Student: How does a nanobody grip a site where tryptophan and methionine sit among charged side chains? The target is a polymerase beta nucleotidyltransferase domain-containing protein from uncultured Candidatus Thioglobus sp.

Target: MRISPEMRQYFKSACQNVEDKAFLFGSRANDSKRGGDIDVFILSNKHYDSDTVRTIRAKFMQKFGWQKLDLINWTFDEKNTFKDLVMDEAIEL

Starting nanobody: QVQLVETGGGLVQAGGSLRLSCVASGGTSRIEVMGWFRQAPGKERDFVAGISTRGGSTYYQDSVKGRFTISRDNAKNTVYLQMNSLKPEDTAVYYCKADLLGGPYGGLIEEVWGRGTLVTVSS

This is the structural model for those sequences.
């Protein structure tokens, strides 16, 4: 896992409910890869509204600067082909 | 599809000022952040300034804070970079960039770049 402890803690604290879980995926989830975009998803029982997700992204940029951040919210139960693919490589934060 | 066109580059003496413009067209509702990067010869493309389309938050590289101001005209889908107190080390090709939210989940970012505009600061 290739993100700073400060970024890891940011995404954990960004979860809106205690049961929500944040995951890193993509190149930053693989220790054998260098750099790349930050790719995160948060699982929750209900979808966050769009303003919540945008606020998480905006506060991230205020703290860490403008970086390419993929930030996705899925529910635990939802079916999604892309979710299935990334879950194989994802690392819980 | 979103397209970005930069204008306003040119030759200016050190201490001078220049204003860059970036006009966005196409599916502009997807744009989350717009701003500027620059690439000096032999160097990596480097962040300069950015502005969020909602809320108007601005972000600056430390070396340009206080000298450069980014602003946006929502009616024209245009972002401006006012560059004051220019130094020879500001010489670079300046690229407009937009981050677009893609997909039904609102979370994946697609990057769009302009062709660039050259800024040369002479001593």
């Amino acid at each position: 896992m290739r993100i700073s402890p400060e970024m890891r803690q940011y995404f954990k604290s960004a979860c809106q409910n205690v049961e929500d879980k944040a995951f890193l995926f993509g190149s930053r989830a693989n220790d054998s890869k260098r750099g790349g975009d930050i790719d995160v998803f948060i699982l929750s029982n209900k979808h966050y509204d769009s303003d919540t997700v945008r606020t998480i992204r905006a506060k991230f940029m205020q703290k860490f600067g403008w970086q390419k951040l993929d930030l996705i919210n899925w529910t635990f139960d939802e079916k999604n082909t892309f979710k299935d693919l990334v879950m194989d490589e994802a690392i819980e934060l | 599809q979103v397209q970005l066109v930069e204008t306003g580059g040119g030759l200016v003496q050190a201490g001078g000022s220049l204003r860059l413009s970036c006009v966005a067209s196409g599916g502009t509702s997807r744009i989350e952040v717009m701003g500027w990067f620059r690439q000096a010869p032999g160097k990596e493309r480097d962040f300069v300034a950015g502005i969020s389309t909602r809320g108007g938050s601005t972000y600056y590289q430390d070396s340009v804070k206080g000298r450069f101001t980014i602003s946006r005209d929502n009616a024209k889908n245009t972002v401006y970079l006012q560059m004051n107190s220019l130094k020879p080390e500001d010489t670079a090709v300046y690229y407009c960039k937009a981050d677009l939210l893609g997909g039904p989940y609102g979370g994946l970012i697609e990057e769009v770049w302009g062709r660039g505009t050259l800024v040369t600061v002479s001593s």

Tutor: It must cover greasy surface without stranding polar groups. All structures and binding outcomes here are predictions, with no measurements behind them. Numbering is sequential along each chain, not an antibody scheme. Each trial mutates the baseline, the best nanobody so far.

Student: With Tyr59 to Gly in CDR2 and Gly106 to Asp in CDR3, would binding stay the same?

Tutor: No, it is predicted to decrease. Tyr59 rests against target Met61 and Gln62, while Gly106 grazes target Arg57. The variant cannot be placed reliably, and either mutation could be responsible.

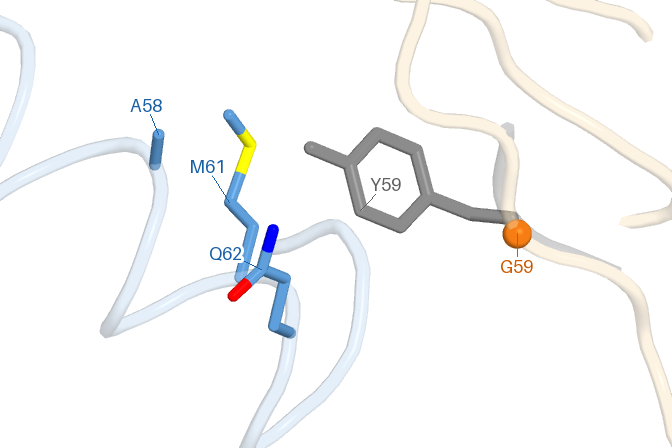
Tyr59 to Gly overlaid on the earlier pose, with the old side chain gray, the new orange, and target Ala58, Met61 and Gln62 blue. In every panel, a dashed line is a polar contact in that particular model; the text counts only contacts that most of the models share.

Student: Is binding preserved with Ser57 to Tyr in CDR2?

Tutor: Preserved and improved, in the prediction. Serine hardly reaches target Gln62, whereas tyrosine lies against both Ala58 and Gln62, probably covering more of that helix. Tyr57 joins the baseline.

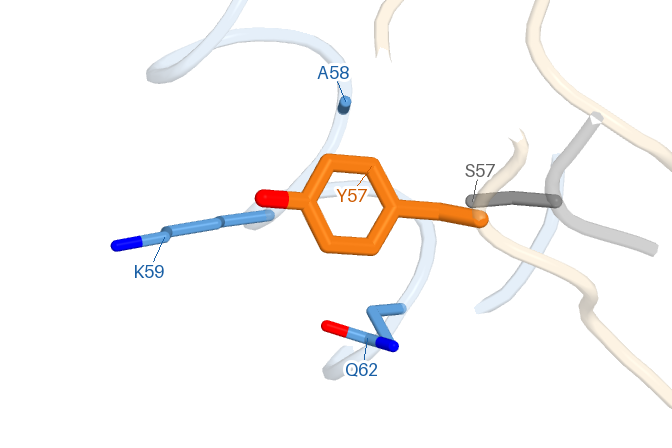
Ser57 to Tyr, beside target Ala58, Lys59 and Gln62.

Student: Is Gly50 to Ile in CDR2 an improvement?

Tutor: No, a large predicted regression. Gly50 just brushes target Trp66, and isoleucine leaves no dependable pose. There may be no room for a branched side chain.

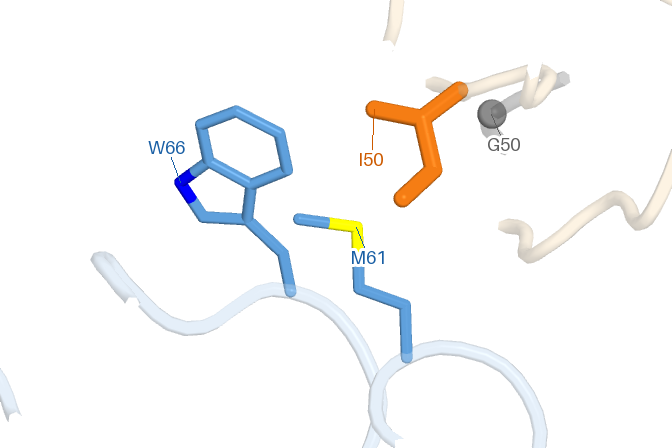
Gly50 to Ile, near target Met61 and Trp66.

Student: Will the target be held less tightly after Glu32 to Leu in CDR1 and Ile109 to Thr in CDR3?

Tutor: Yes, far less tightly, the prediction says. Glu32 forms a salt bridge with target Arg54, and Ile109 lies against target Arg57 and Lys68. Leucine cannot pair charges, a plausible cost, but the pose is uncertain and neither mutation is isolated.

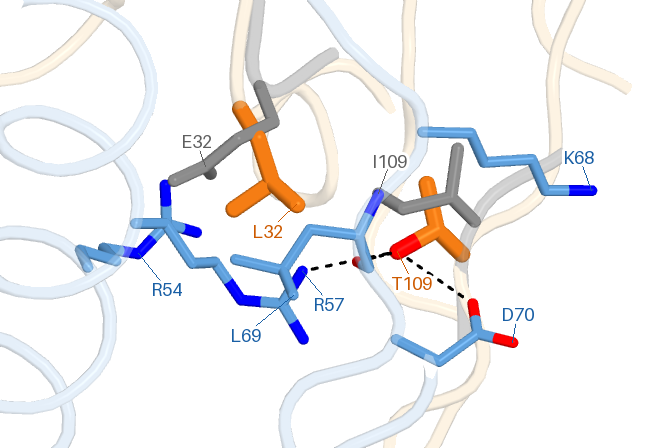
Glu32 to Leu and Ile109 to Thr, with target Arg54, Arg57 and Lys68.

Student: Is Tyr59 to Phe beneficial?

Tutor: Yes, predicted binding improves, so it is kept. The ring retains target Met61 and Gln62 and adds Trp66. Shedding the hydroxyl may let it settle into this largely nonpolar patch.

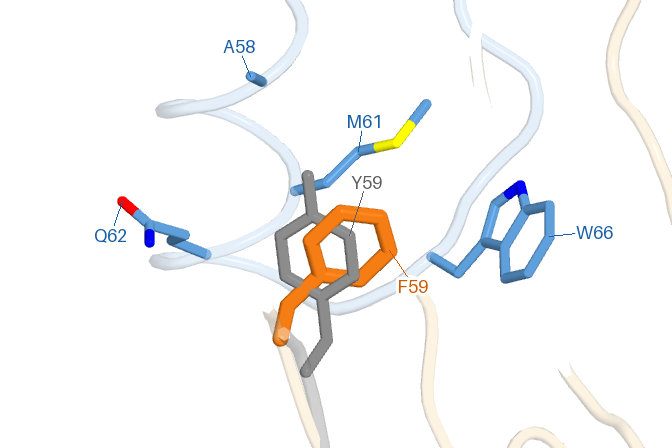
Tyr59 to Phe, with target Met61, Gln62 and Trp66.

Student: Would Val33 to Trp in CDR1 and Gly107 to His in CDR3 leave binding unchanged?

Tutor: No, computed binding falls sharply, with no reliable pose. Val33 nestles against target Met61 and Trp66, and Gly107 hydrogen-bonds backbone to backbone with target Leu71. Bulk could disrupt either fit.

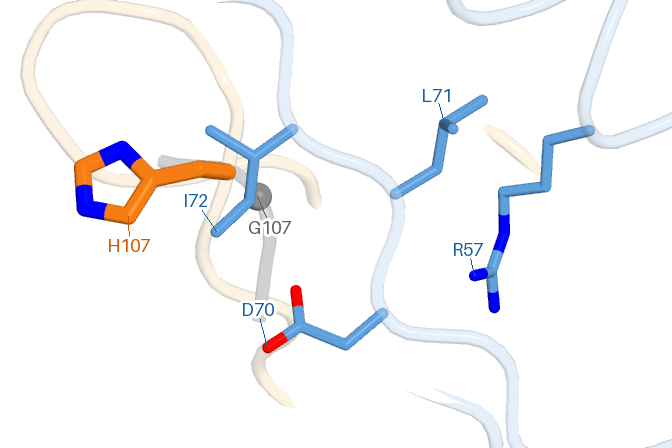
Gly107 to His, beside target Asp70, Leu71 and Ile72.

Student: Is binding preserved when Val33 to Trp comes with Ser52 to Ala in CDR2?

Tutor: No, predicted binding is greatly reduced, and the pose is again uncertain. Ser52 only skims target Ala58. Crowding by the shared Trp33 is the likelier cause, though it never appears alone.

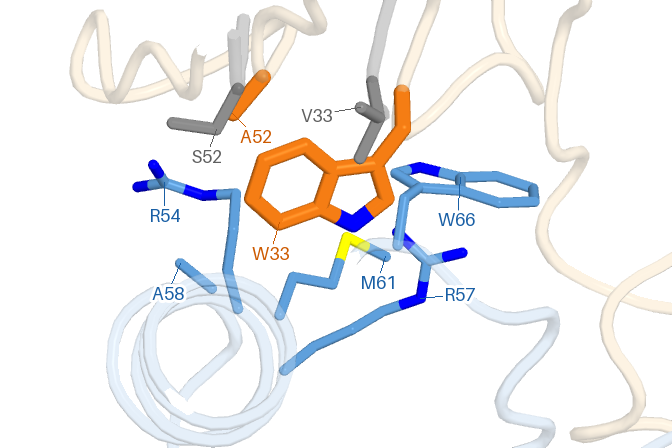
Val33 to Trp and Ser52 to Ala, with target Ala58, Met61 and Trp66.

Student: Does Asp99 to Val in CDR3 improve binding?

Tutor: No, it is a predicted regression. Both residues touch target Trp66, but valine loses aspartate's hydrogen bond to it. Tryptophan's ring has an NH group, so a purely greasy partner may be insufficient.

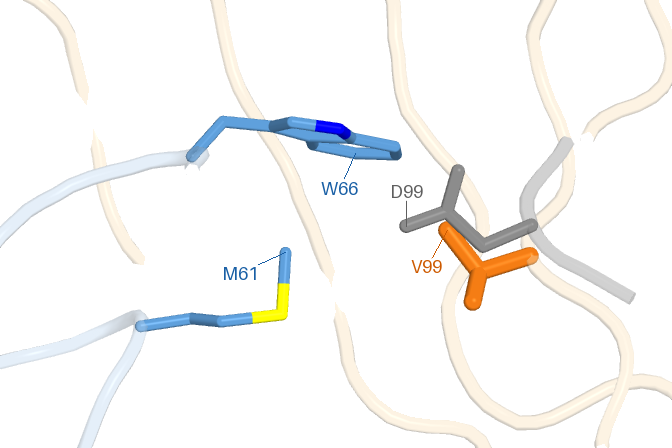
Asp99 to Val, near target Met61 and Trp66.

Student: Will Arg54 to Asp, in the nanobody's CDR2, loosen binding?

Tutor: No, modelled binding is about equally tight, and the baseline stands. The arginine pairs with target Asp51 but sits near the target's own Arg54; aspartate makes no lasting contact. Losing an attraction and a repulsion may cancel out.

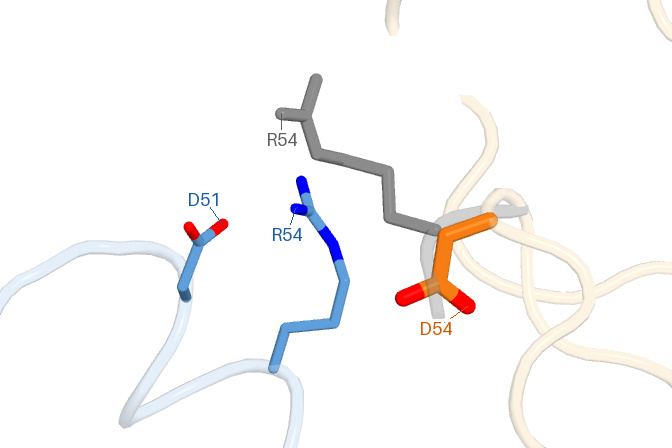
Nanobody Arg54 to Asp, with target Asp51 and Arg54.

Student: Can Asp99 to Gln with Leu108 to Ile, both in CDR3, be called beneficial?

Tutor: Yes, predicted binding improves, and both are kept. Gln99 still touches target Trp66 but now hydrogen-bonds to the backbone of target Gln67, while nanobody Glu111 takes over the bond to Trp66. Residue 108 touches target Asp70 either way. The contacts point toward glutamine without isolating it.

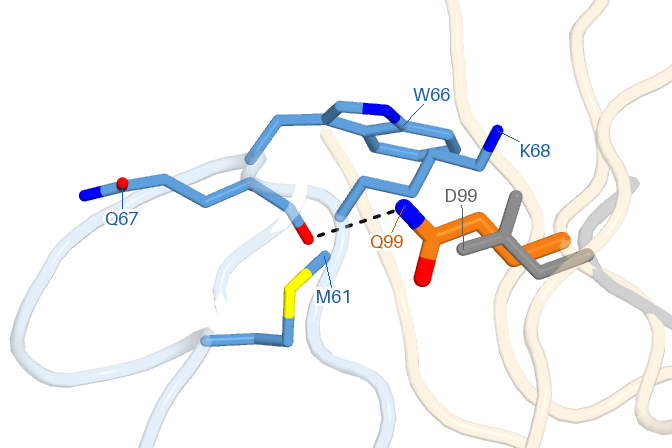
Asp99 to Gln, with target Trp66, Gln67 and Lys68.

Student: If Gln99 to Asn were the only difference, would binding remain the same?

Tutor: No, it is predicted to drop steeply. Contact with target Trp66 survives, but the bond to target Gln67 disappears, as does nanobody Glu111's bond to Trp66. With one methylene fewer, the same amide apparently falls short.

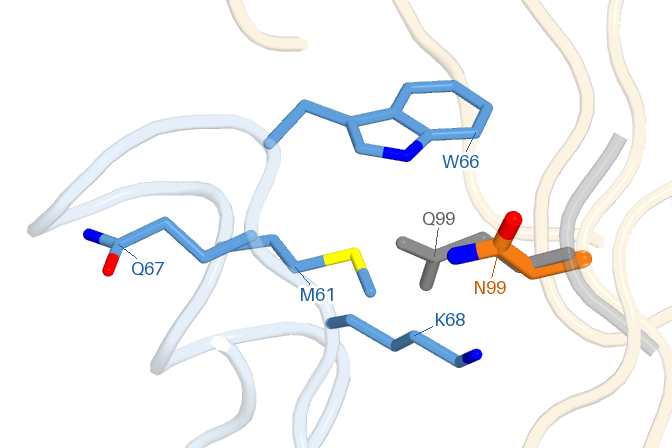
Gln99 to Asn, beside target Trp66 and Gln67.

Student: Is binding preserved with Glu32 to Asp and Phe59 to Val?

Tutor: Preserved and improved, as modelled, so both enter the baseline. Glu32 forms a salt bridge only with target Arg54, whereas Asp32 bridges Arg54 and Arg57. The backbones of nanobody Ser29 and Ile31 also gain bonds to target Arg54. Val59 keeps only target Met61, so the richer polar network may outweigh the lost ring contacts.

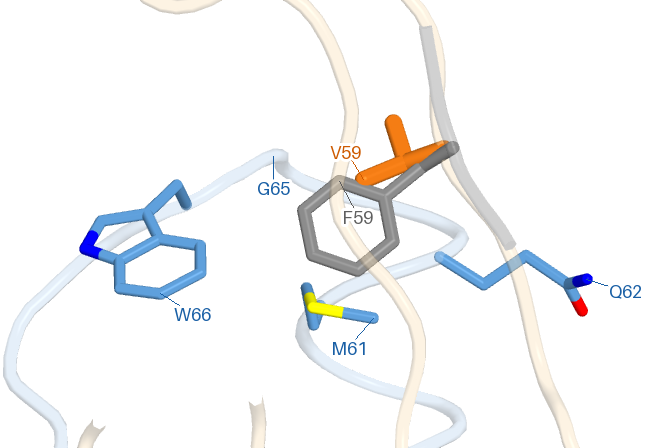
Phe59 to Val, with target Met61, Gln62, Gly65 and Trp66.

Student: Do nanobody Arg54 to Ile and, in CDR3, Tyr105 to Gln make an improvement?

Tutor: Yes, a predicted improvement, and both carry forward. Ile54 still lies against target Asp51 and Arg54, giving up a salt bridge but presumably easing repulsion. Tyr105 touches target Ile72, Trp74, Asn80 and Phe82; Gln105 instead meets His47 and pairs backbones with Asn73. Nanobody Gln99 also gains a bond to target Arg57. Neither mutation can take sole credit.

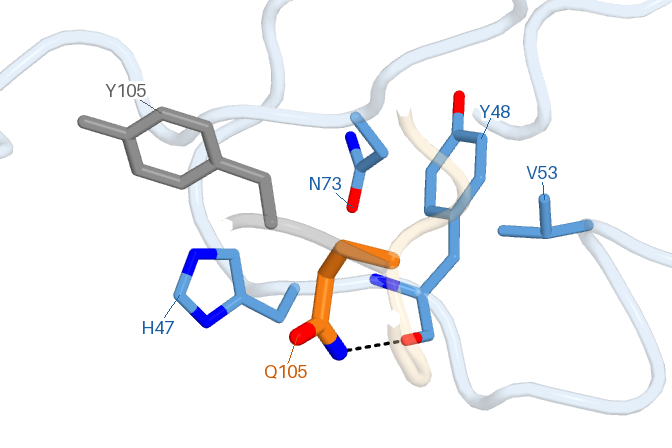
Tyr105 to Gln, with the old binder overlaid on the new pose, near target His47 and Asn73.

Student: Will binding be weaker after Ser29 to Phe in CDR1 and Ile109 to Trp?

Tutor: Yes, much weaker in the prediction. Phe29 loses serine's backbone bond to target Arg54. Trp109 touches target His47, abandoning isoleucine's packing and its backbone bonds to target Lys68 and Asp70. That suggests a displaced CDR3, though both mutations may hurt.

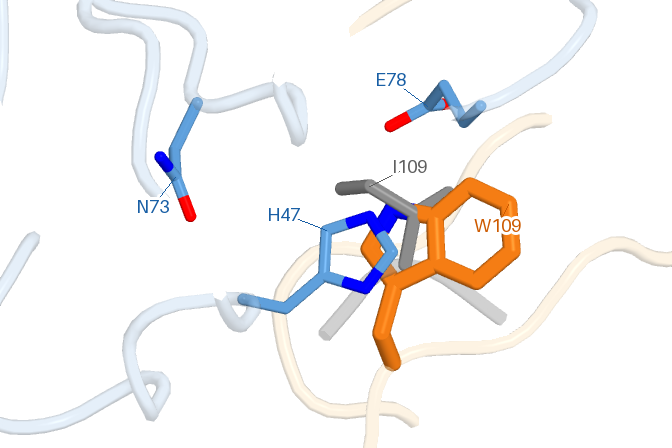
Ile109 to Trp, with the old binder overlaid on the new pose, near target His47, Asn73 and Glu78.

Student: Are Pro104 to Thr and Gly106 to Phe in CDR3 beneficial?

Tutor: No, they are inconsequential for predicted binding and are not kept. Residue 104 has little contact either way. Phe106 adds packing against target Ser50 and Val53, but nanobody Gln105 loses its backbone bond to target Asn73, perhaps offsetting the gain.

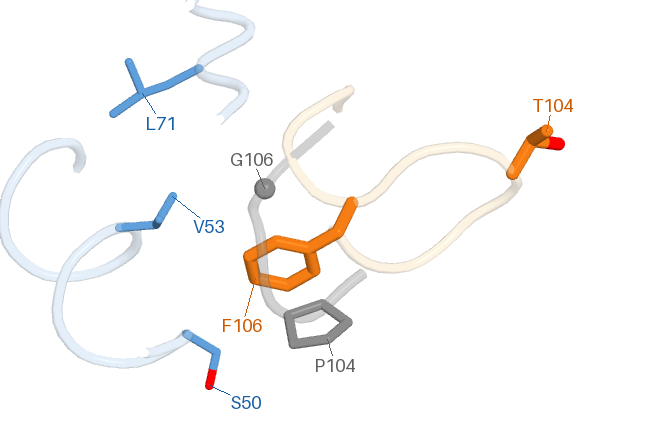
Pro104 to Thr and Gly106 to Phe, with target Ser50, Val53 and Leu71.

Student: With Pro104 to Glu and Ile108 to Leu, would binding stay the same?

Tutor: Yes, about the same as computed, so the baseline stays. Residue 104 remains peripheral, and either isomer at 108 rests against target Asp70 and Phe82.

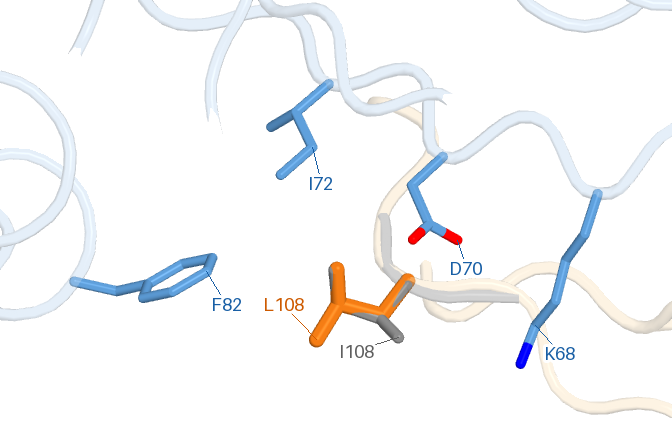
Ile108 to Leu, beside target Asp70, Ile72 and Phe82.

Student: Is binding preserved with Gly107 to Asp and Ile109 to Thr?

Tutor: No, predicted binding is reduced. Thr109 adds hydrogen bonds to target Arg57, Leu69 and Asp70, but Asp107 trades glycine's backbone bond with target Leu71 for contact with Ile72. The new bonds, which compete with water, may not repay that lost strand pairing.

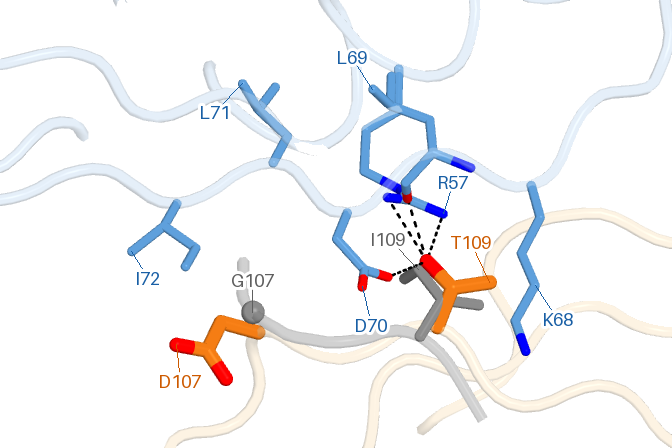
Gly107 to Asp and Ile109 to Thr, with target Arg57, Asp70, Leu71 and Ile72.

Student: Do Gln99 to Asp and Gln105 to Tyr improve binding?

Tutor: No, they are a predicted regression. Tyr105 keeps glutamine's contacts with target His47 and Asn73. Asp99 exchanges bonds to target Arg57 and Gln67 for one to Trp66, making it the likelier cause.

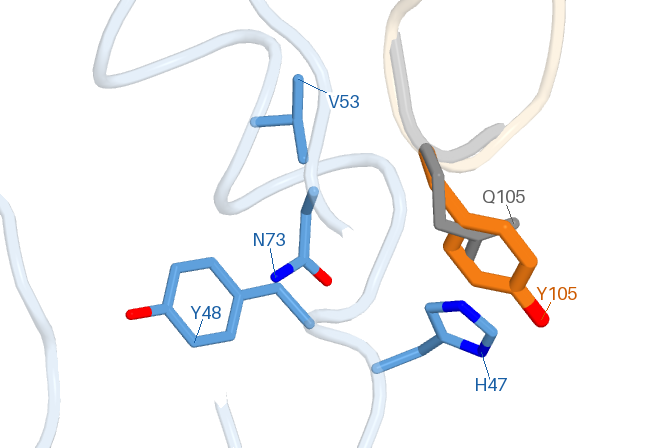
Gln105 to Tyr, near target His47 and Asn73.

Student: Which design is best overall?

Tutor: The one carrying Asp32, Ile54, Tyr57, Val59, Gln99, Gln105 and Ile108. It is predicted to bind far better than the start, with a confidently modelled interface.

Final nanobody: QVQLVETGGGLVQAGGSLRLSCVASGGTSRIDVMGWFRQAPGKERDFVAGISTIGGYTVYQDSVKGRFTISRDNAKNTVYLQMNSLKPEDTAVYYCKAQLLGGPQGGIIEEVWGRGTLVTVSS

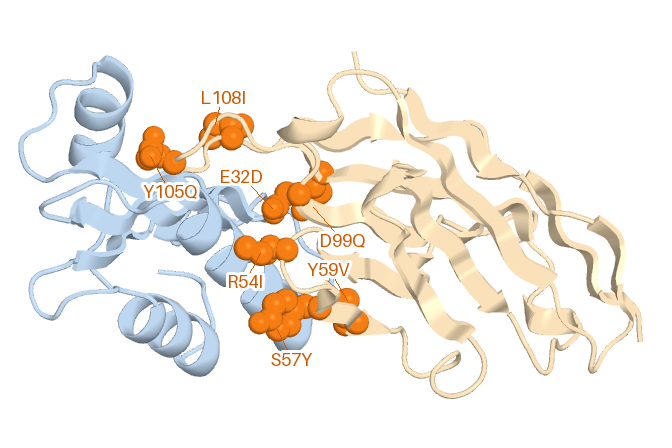
The final complex, with the target pale blue, the nanobody pale orange and mutated side chains as orange spheres.

Student: What does this target want from a binder?

Tutor: The predictions favor nonpolar cover for target Met61 and Trp66, supplied by nanobody Val33, Val59 and framework Phe37 and Phe47. Along the target helix, they favor an aromatic at nanobody position 57 and a short acid at 32 facing target Arg54 and Arg57, with uncharged Ile54 nearby. Position 99 does best with glutamine, long enough to hydrogen-bond to the target's loop backbone.

They also favor CDR3 backbone bonds from residues 105, 107 and 109 to the target stretch from Lys68 to Asn73, with Gly107, Ile109 and either leucine or isoleucine at 108. Position 104 looks tolerant. Avoid bulk at 50 and a shorter side chain at 99. On the less certain evidence of paired mutations, also avoid tryptophan at 33 or 109, removing the acid at 32, stripping the side chain from 59, or replacing Gly107.